# Design review: a minibinder for gamma-glutamyl-gamma-aminobutyrate hydrolase

The starting design was a 64-residue minibinder, two helices joined by a loop, set against a gamma-glutamyl-gamma-aminobutyrate hydrolase from the FCB group of bacteria. All structures were computed, and effects on binding were assessed from those models, not measured.

Target: MATSKRPAVRADPHPLPTAMNTQASTTPTIGITTSHEIGEAGDRLTLDTNYISAIELAGGVPLVIPVLTSLEAMHIAVSRIDALVIPGGPGITEGLIGDLPNDLPPVSDERNQSDRFALESSLEKGFPVLGICYGMQLINAVHGGTLYGDVERDCGVKPHHPRRSHAKSIQHNVSLEPDTHLSASIASADPVNSFHVQAVAELGDDLVLTLRSEDGLVEGFESTDGRTTGVQFHPERQPGTVWDHLFTDLVAKARR

Starting design: MLKQLEKEFEELEKAIEKNPNPDPDFRYTLFVMMVRDLRQAIKREERKERYRERRRGGRGRRRR

A model of the two together, with the target as the first chain:
Amino acid sequence: MATSKRPAVRADPHPLPTAMNTQASTTPTIGITTSHEIGEAGDRLTLDTNYISAIELAGGVPLVIPVLTSLEAMHIAVSRIDALVIPGGPGITEGLIGDLPNDLPPVSDERNQSDRFALESSLEKGFPVLGICYGMQLINAVHGGTLYGDVERDCGVKPHHPRRSHAKSIQHNVSLEPDTHLSASIASADPVNSFHVQAVAELGDDLVLTLRSEDGLVEGFESTDGRTTGVQFHPERQPGTVWDHLFTDLVAKARR
Amino acid sequence: MLKQLEKEFEELEKAIEKNPNPDPDFRYTLFVMMVRDLRQAIKREERKERYRERRRGGRGRRRR
């Protein structure tokens, strides 16, 4: 029955108390969509493994949702997840003020339609949603918001990183807006690694600002009920910062 | 503005046509999403029009 295995722990033959609805029995499945790369030799679906690591470290089970053309197939796929992550991607055109710059390719129609339906199905079912970079901008557009096509051209704001390059991200400070679900959950904002040419112009319906850059750009928002979150930076590339909260909170809300 | 809204509606109609005789739960979900999509497309266009009006009436934002 009991053991004496305890330098720091009571390591007896009974492990830590286990209830019928322990985390292992209710571990949520976190759906995550992919990028779509069009090629003459064939298209590819790609996903940065940092997203997978962030979900697993937060205690969720990642489930990749491919780009689907069947809305019924997507409806079924969404019925098998508990939350949705929409990762980064190329330029979005919905709600665009002006034009995309020549050096920012648009998202494929296939990905846009697939992610949009996955998002809308998840919202209809009341699942928590986290949108990252492109995913943030898609959430804003689905809520009726608008987007600047080029922050330098349209806002007069110097981009926080080289335009659409593979250069390493540059960190900068953000301010945490008071009286939000986010500000109730974290004490302060760590610097962020935003990597975008486009920026939110006007937030869509039922979205409230949570994070703002020093030059006034939207870096984060949440829905009024706190179940949908969008961030312009890449928290999956900042493990061990306060931004781990975005994934642990998603997983916690996925348990309902 | 009307052209963009027509495009959004046509895409939704094509989605319905690809899923003939869907189960009732999916059909309800699809209908709700279509109504939401149309409303939000209208909102996006209204917001874009307001932005264009501010640029015609105000000059200082981009220069100051």

Residues numbered up to 64 belong to the binder, and all higher numbers to the target. The second helix made most of the contacts. Near its start, F26 lay against L71, E72, H75 and F117. In the middle, M33 rested on the target helix bearing F117, E120 and S121, and D37 formed a salt bridge with R116. Farther along, Q40, R44 and R47 met the stretch from A141 to T146, and Y51 reached I97 and Y148. From the first helix, E8 paired with R116 and A15 touched L71.

Each design was compared with its parent, the best design up to that point.

## The patch around L71 and F117

The sequence containing K18R/F26M/R36G/K43R was predicted to bind more loosely than the parent. It could not be placed reliably on the target, so its contacts were unknown. In the parent, K18 and K43 only grazed the surface, whereas F26 covered the L71 patch and R36 hydrogen-bonded to H143. Losing the aromatic ring could have hurt, as could putting a flexible glycine in mid-helix.

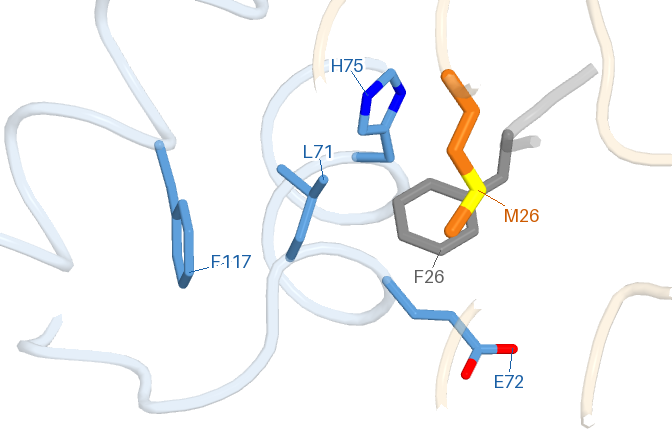
F26M beside L71, E72, H75 and F117, with the old side chain gray, the new one orange and target residues blue. These views use one predicted model apiece and draw its polar contacts as dashes; the text goes by what most predictions agree on, which may be fewer bonds.

For E11R/F26N/Y51N/R62Q, the computed verdict was an impaired binder, again with no dependable pose. E11 and R62 had made little or no contact, but F26 and Y51 had packed on the target at opposite ends of the site. A small, polar asparagine would probably replace either ring poorly, although neither change was tested alone.

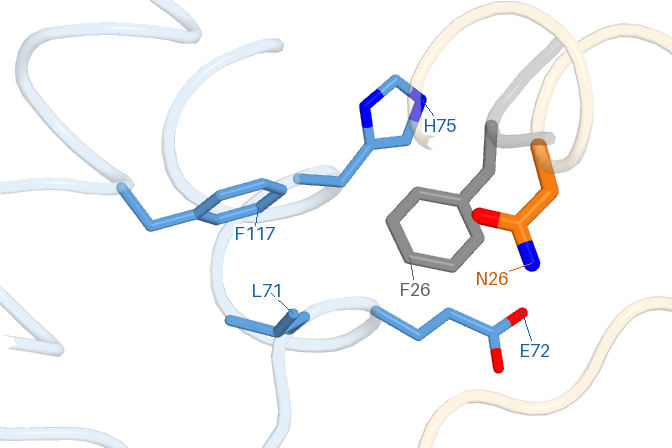
F26N beside L71, E72, H75 and F117, with the variant laid onto the parent's pose.

M33I gave stronger modelled binding and became the new parent. Isoleucine kept methionine's packing on F117 and E120 while giving up S121, and binder D23 no longer sat close to the like-charged E72. The contacts did not fully explain the gain, but a stiffer, branched hydrophobic side chain may have seated better against F117.

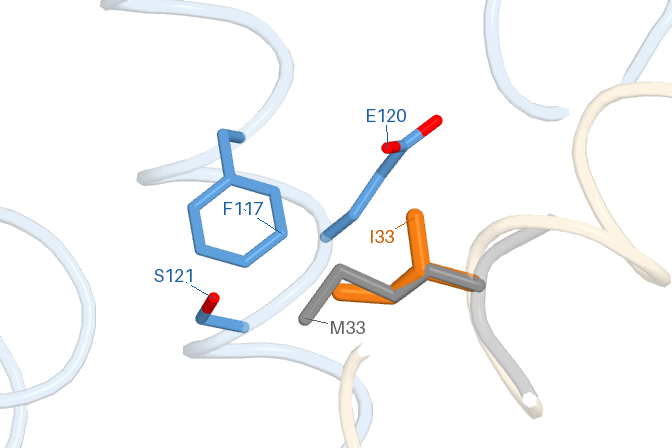
M33I beside F117, E120 and S121.

## The backbone from A141 to G145

What Q40V produced was weaker predicted binding. Valine still packed on V142, H143 and G144, but could not make glutamine's hydrogen bond to the G144 backbone. K43 also lost a salt bridge with D205 and R44 its packing on A141, while K48 gained a hydrogen bond to the L96 backbone. The lost polar contacts may have mattered, or valine's branched shape, which suits helices poorly.

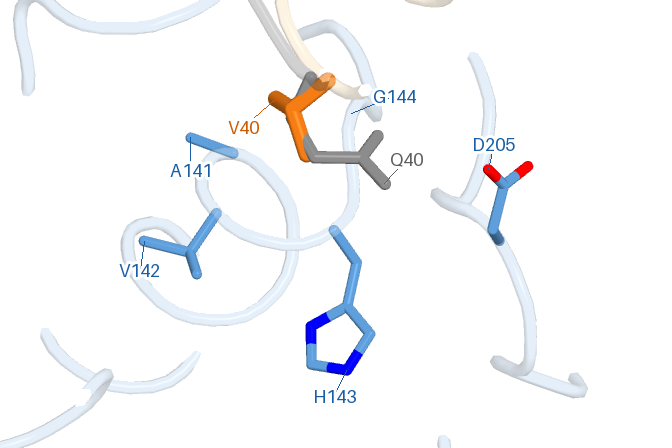
Q40V beside A141, V142, H143, G144 and D205.

Following R44Q, the binder was expected to hold the target more tightly, and the change was kept. Arginine had hydrogen-bonded to the A141 backbone, but had also placed its positive charge near R116. Glutamine preserved that bond, added one to the G145 backbone and still packed on G95 and G144. A neutral amide probably suited the site because it could satisfy exposed backbone groups without repelling R116. The first helix also picked up contacts: K3 with D109, Q4 with Q113 and K7 with T69.

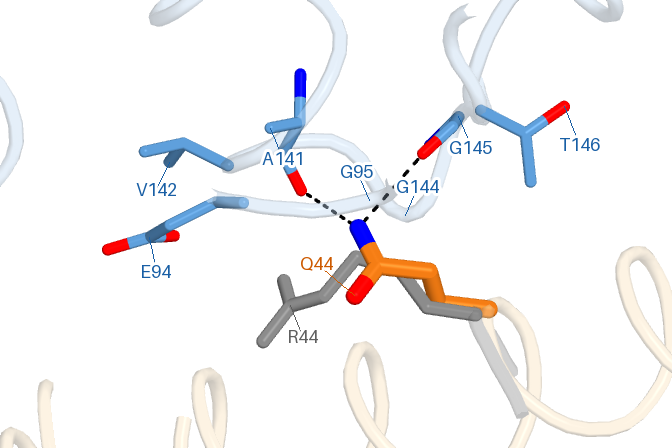
R44Q beside E94, G95, A141, V142, G144, G145 and T146.

Predicted affinity after K7Y/K18N/Q44T/K48W turned out far lower. Y7 kept lysine's hydrogen bond to the T69 backbone and extended its packing from L71 to T69 and Q113, but the other new residues made no lasting contact. Gone were the K18 salt bridge with E72, the K48 packing on G95 and the Q44 hydrogen bonds. Threonine was probably too short to reach the backbone that glutamine had engaged, though its share of the loss could not be isolated.

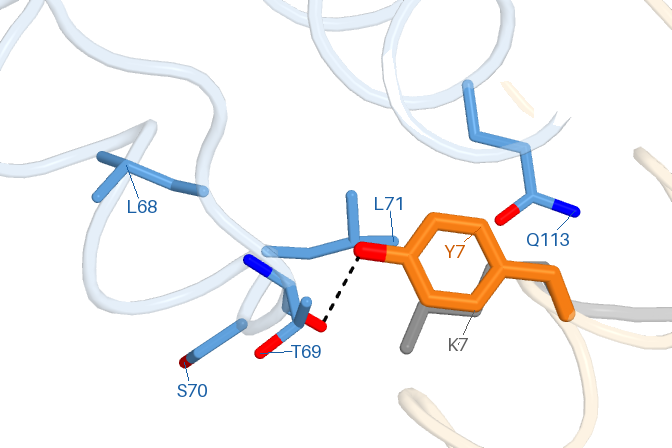
K7Y beside L68, T69, S70, L71 and Q113.

## The helix from R116 to E124 and its surroundings

The sequence containing R36M bound more loosely in the models. In this parent R36 only brushed L123, and methionine found no stable contact at all. Elsewhere, Q40 gained packing on V142, but both Q40 and K43 lost their polar links to D205. The cost may therefore have been indirect, with no new packing at position 36 to offset it.

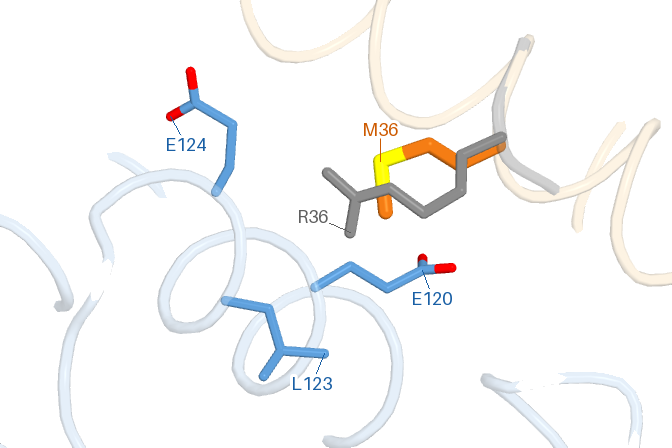
R36M beside E120, L123 and E124.

For D37E, the prediction was an equivalent binder, and the parent stayed. Glutamate kept the salt bridge with R116 and added packing on E120, but remained an acid next to that acidic residue. The longer side chain apparently left the balance of attraction and repulsion much as it was.

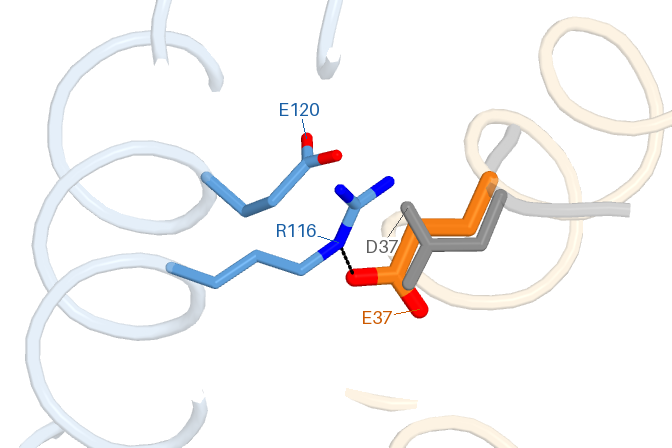
D37E beside R116 and E120.

Modelled binding of E11L/K18L/I33F/R47M was far weaker than the parent's, and no credible pose emerged. The changes removed the side chains through which E11 had hydrogen-bonded to the L71 backbone, K18 had paired with E72, and R47 had bridged to E202 and D205. Hydrophobic replacements could not supply those interactions, and phenylalanine may also have been too bulky against F117.

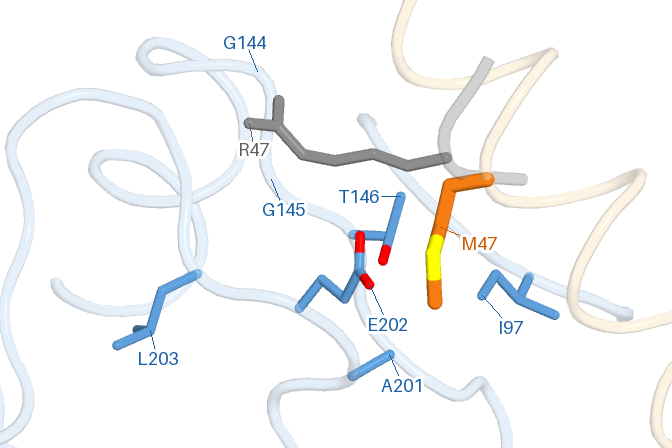
R47M beside I97, G144, G145, T146, A201, E202 and L203.

Y28N left predicted binding essentially unaltered and was not adopted. Tyrosine had only skimmed E124, and asparagine made no regular contact, so this ring seemed to contribute little at the rim of the site.

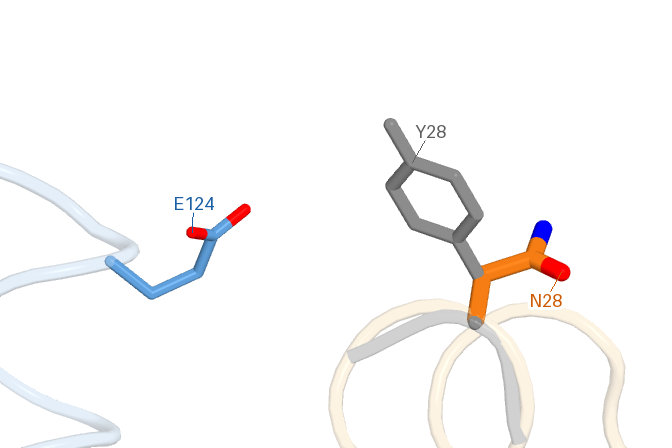
Y28N beside E124.

Following K7H/D23N/I33Y/R47Q, the binder was expected to bind far less tightly, and its position on the target was uncertain. D23N removed a charge that had lain near E72, but K7H replaced a residue touching T69 and L71, and R47Q removed the partner of E202 and D205. Like the earlier design with I33F, this one combined an aromatic residue at 33 with a neutral one at 47, so the two effects could not be told apart.

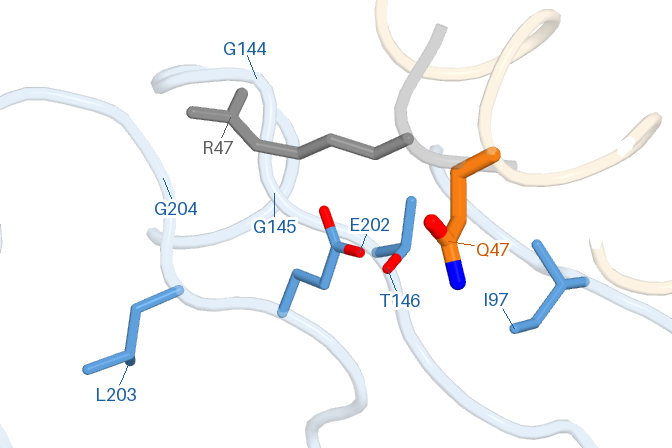
R47Q beside I97, G144, G145, T146, E202, L203 and G204.

Computed affinity after I33T was far lower. Threonine still touched F117 and E120, and little else shifted beyond new packing by T29 and K43 and a lost hydrogen bond from Q40 to D205. The contact pattern alone did not account for so large a drop. Threonine is branched like isoleucine but smaller and polar, which suggested that F117 needed hydrophobic cover and tolerated a hydroxyl poorly.

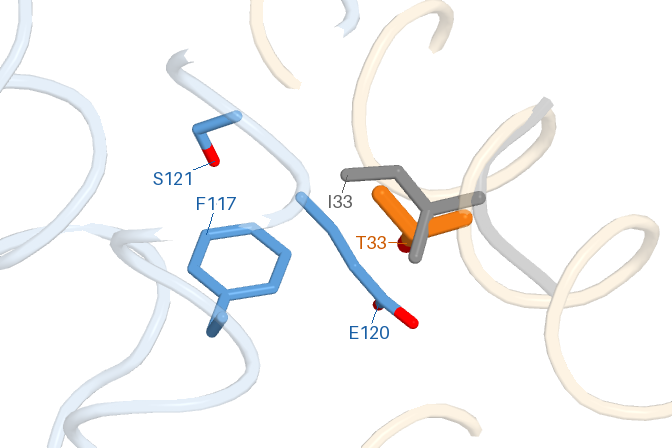
I33T beside F117, E120 and S121.

The sequence containing Q4K/Y28R/D37R/Q40A was predicted to bind more tightly, and all four changes were carried forward. K4 exchanged glutamine's packing on Q113 and R116 for a salt bridge with E94, while R28, like tyrosine, hardly reached E124. R37 reversed the charge pairing of aspartate: it bridged to E120 and packed on both E120 and R116, at the price of a like charge near R116. A40 gave up glutamine's hydrogen bonds and touched the target only lightly.

The added positive charge plausibly suited this largely acidic face, but no one change could be credited. The design did show that a hydrogen bond from position 40 was dispensable in this setting.

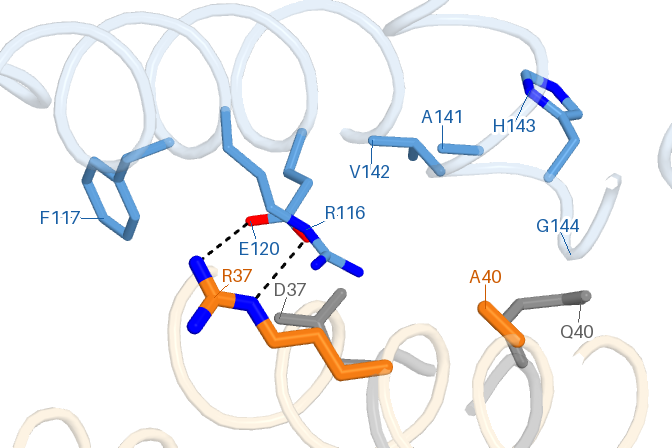
Q40A and D37R beside R116, F117, E120, A141, V142, H143 and G144.

## The first helix and the edges of the site

The computed verdict on E8I/E11D/R36M/K43R was an equivalent binder, so the parent stayed. M36 added packing on E120 to arginine's contact with L123, and R43 gained a salt bridge with D205. Against that, I8 lost the pairing with R116, along with the unfavorable closeness to E94, and K4 lost its own bridge to E94. D11 made no contact where glutamate had made little. Gains and losses may have cancelled.

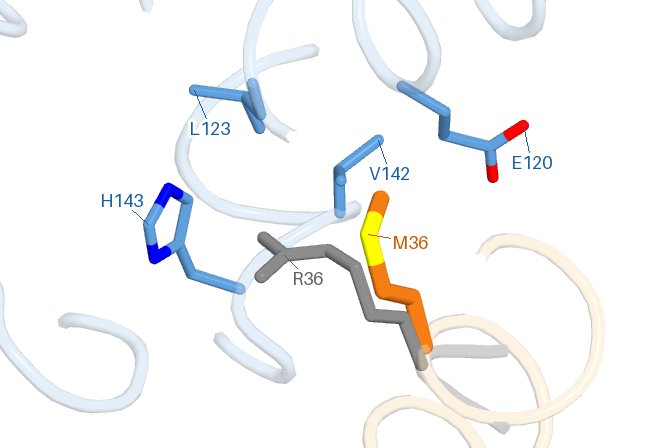
R36M beside E120, L123, V142 and H143.

Modelled binding of L5V/E8L/R36M/Q44R was weaker than the parent's. Position 5 stayed clear of the target, while L8 and M36 behaved much as I8 and M36 had in the previous design. R44 kept the hydrogen bond to the A141 backbone but lost the one to G145, and K48 came away from G95. The return to arginine was the likeliest cause, given the earlier result for R44Q alone.

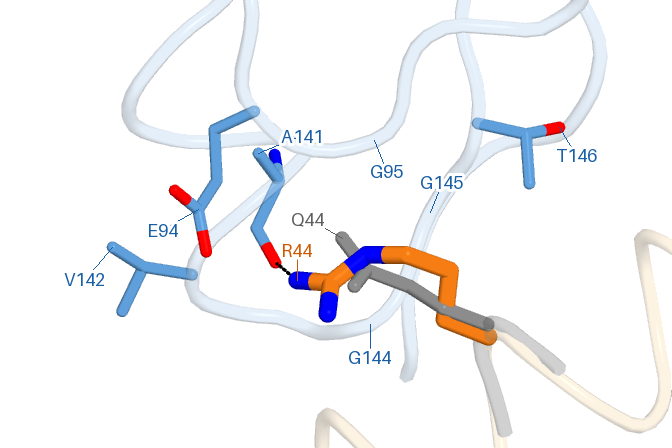
Q44R beside E94, G95, A141, V142, G144, G145 and T146.

K7Q made no appreciable difference to predicted binding and was not kept. In this parent K7 no longer touched T69 or L71, and glutamine did not reach the target either.

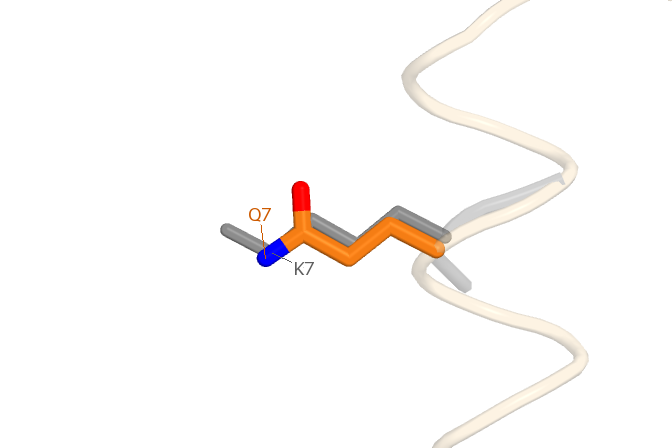
K7Q, with no target residue close enough to be drawn.

Following E6L/L12F/R36M/Y51W, the binder was expected to bind more tightly, and all four changes were kept. F12 packed on L71 and F117, which leucine had only just reached. M36 lay along E120, L123 and E124, where arginine had packed on L123 alone. W51 kept tyrosine's contact with I97 but lost Y148, and position 6 remained off the interface.

Fuller cover of the hydrophobic patch by F12 was a plausible explanation, though it was not tested alone. R36M had now appeared in designs that fared worse, the same and better, so its own value remained uncertain.

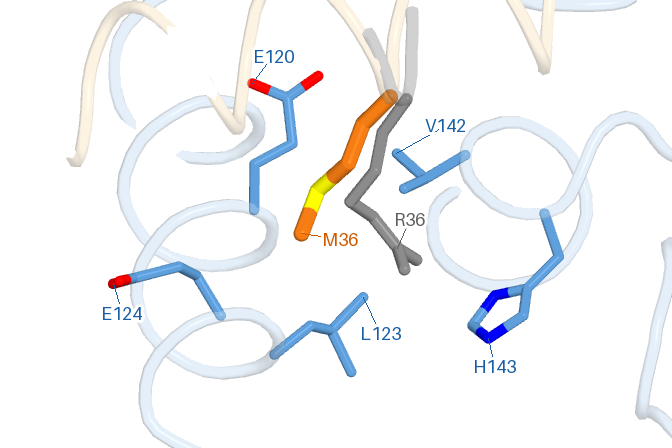
R36M beside E120, L123, E124, V142 and H143.

## The resulting design

The best design overall carried Q4K/E6L/L12F/Y28R/M33I/R36M/D37R/Q40A/R44Q/Y51W. It was predicted to bind far better than the starting design, and its interface was modelled with confidence.

Final design: MLKKLLKEFEEFEKAIEKNPNPDPDFRRTLFVIMVMRLRAAIKQEERKERWRERRRGGRGRRRR

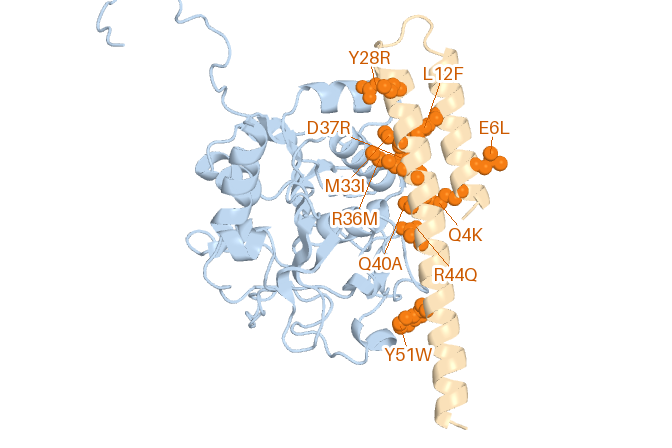
The whole final complex, with the target pale blue, the binder pale orange and the side chains that differ from the start as orange spheres.

## What this target wants from a binder

The predictions favored hydrophobic cover over L71 and F117, supplied by F12, A15, F26, L30 and I33. The evidence was clearest at position 33, where isoleucine outperformed methionine and polar threonine did far worse. Aromatic residues at 33 and replacements for F26 appeared only in poorer designs, always alongside other changes.

Against the backbone from A141 to G145, the models favored glutamine at 44, a neutral hydrogen-bonding side chain with enough reach. Arginine did worse there, and threonine lost the contact. At 40, valine was unfavorable, while alanine was accommodated in an improved design.

Around these anchors, the favored design met the target's acids with positive charge: K4 at E94, R28 at E124, R37 at E120, and K43 and R47 at D205. Both designs that neutralized position 47 fared far worse, though neither isolated it. Positions 7 and 28 tolerated neutral polar substitutions when they made little or no contact. Overall, the predictions argued against a polar side chain at 33, a positive charge at 44, and exchanging the binder's salt bridges for hydrophobic residues that found nothing to pack on.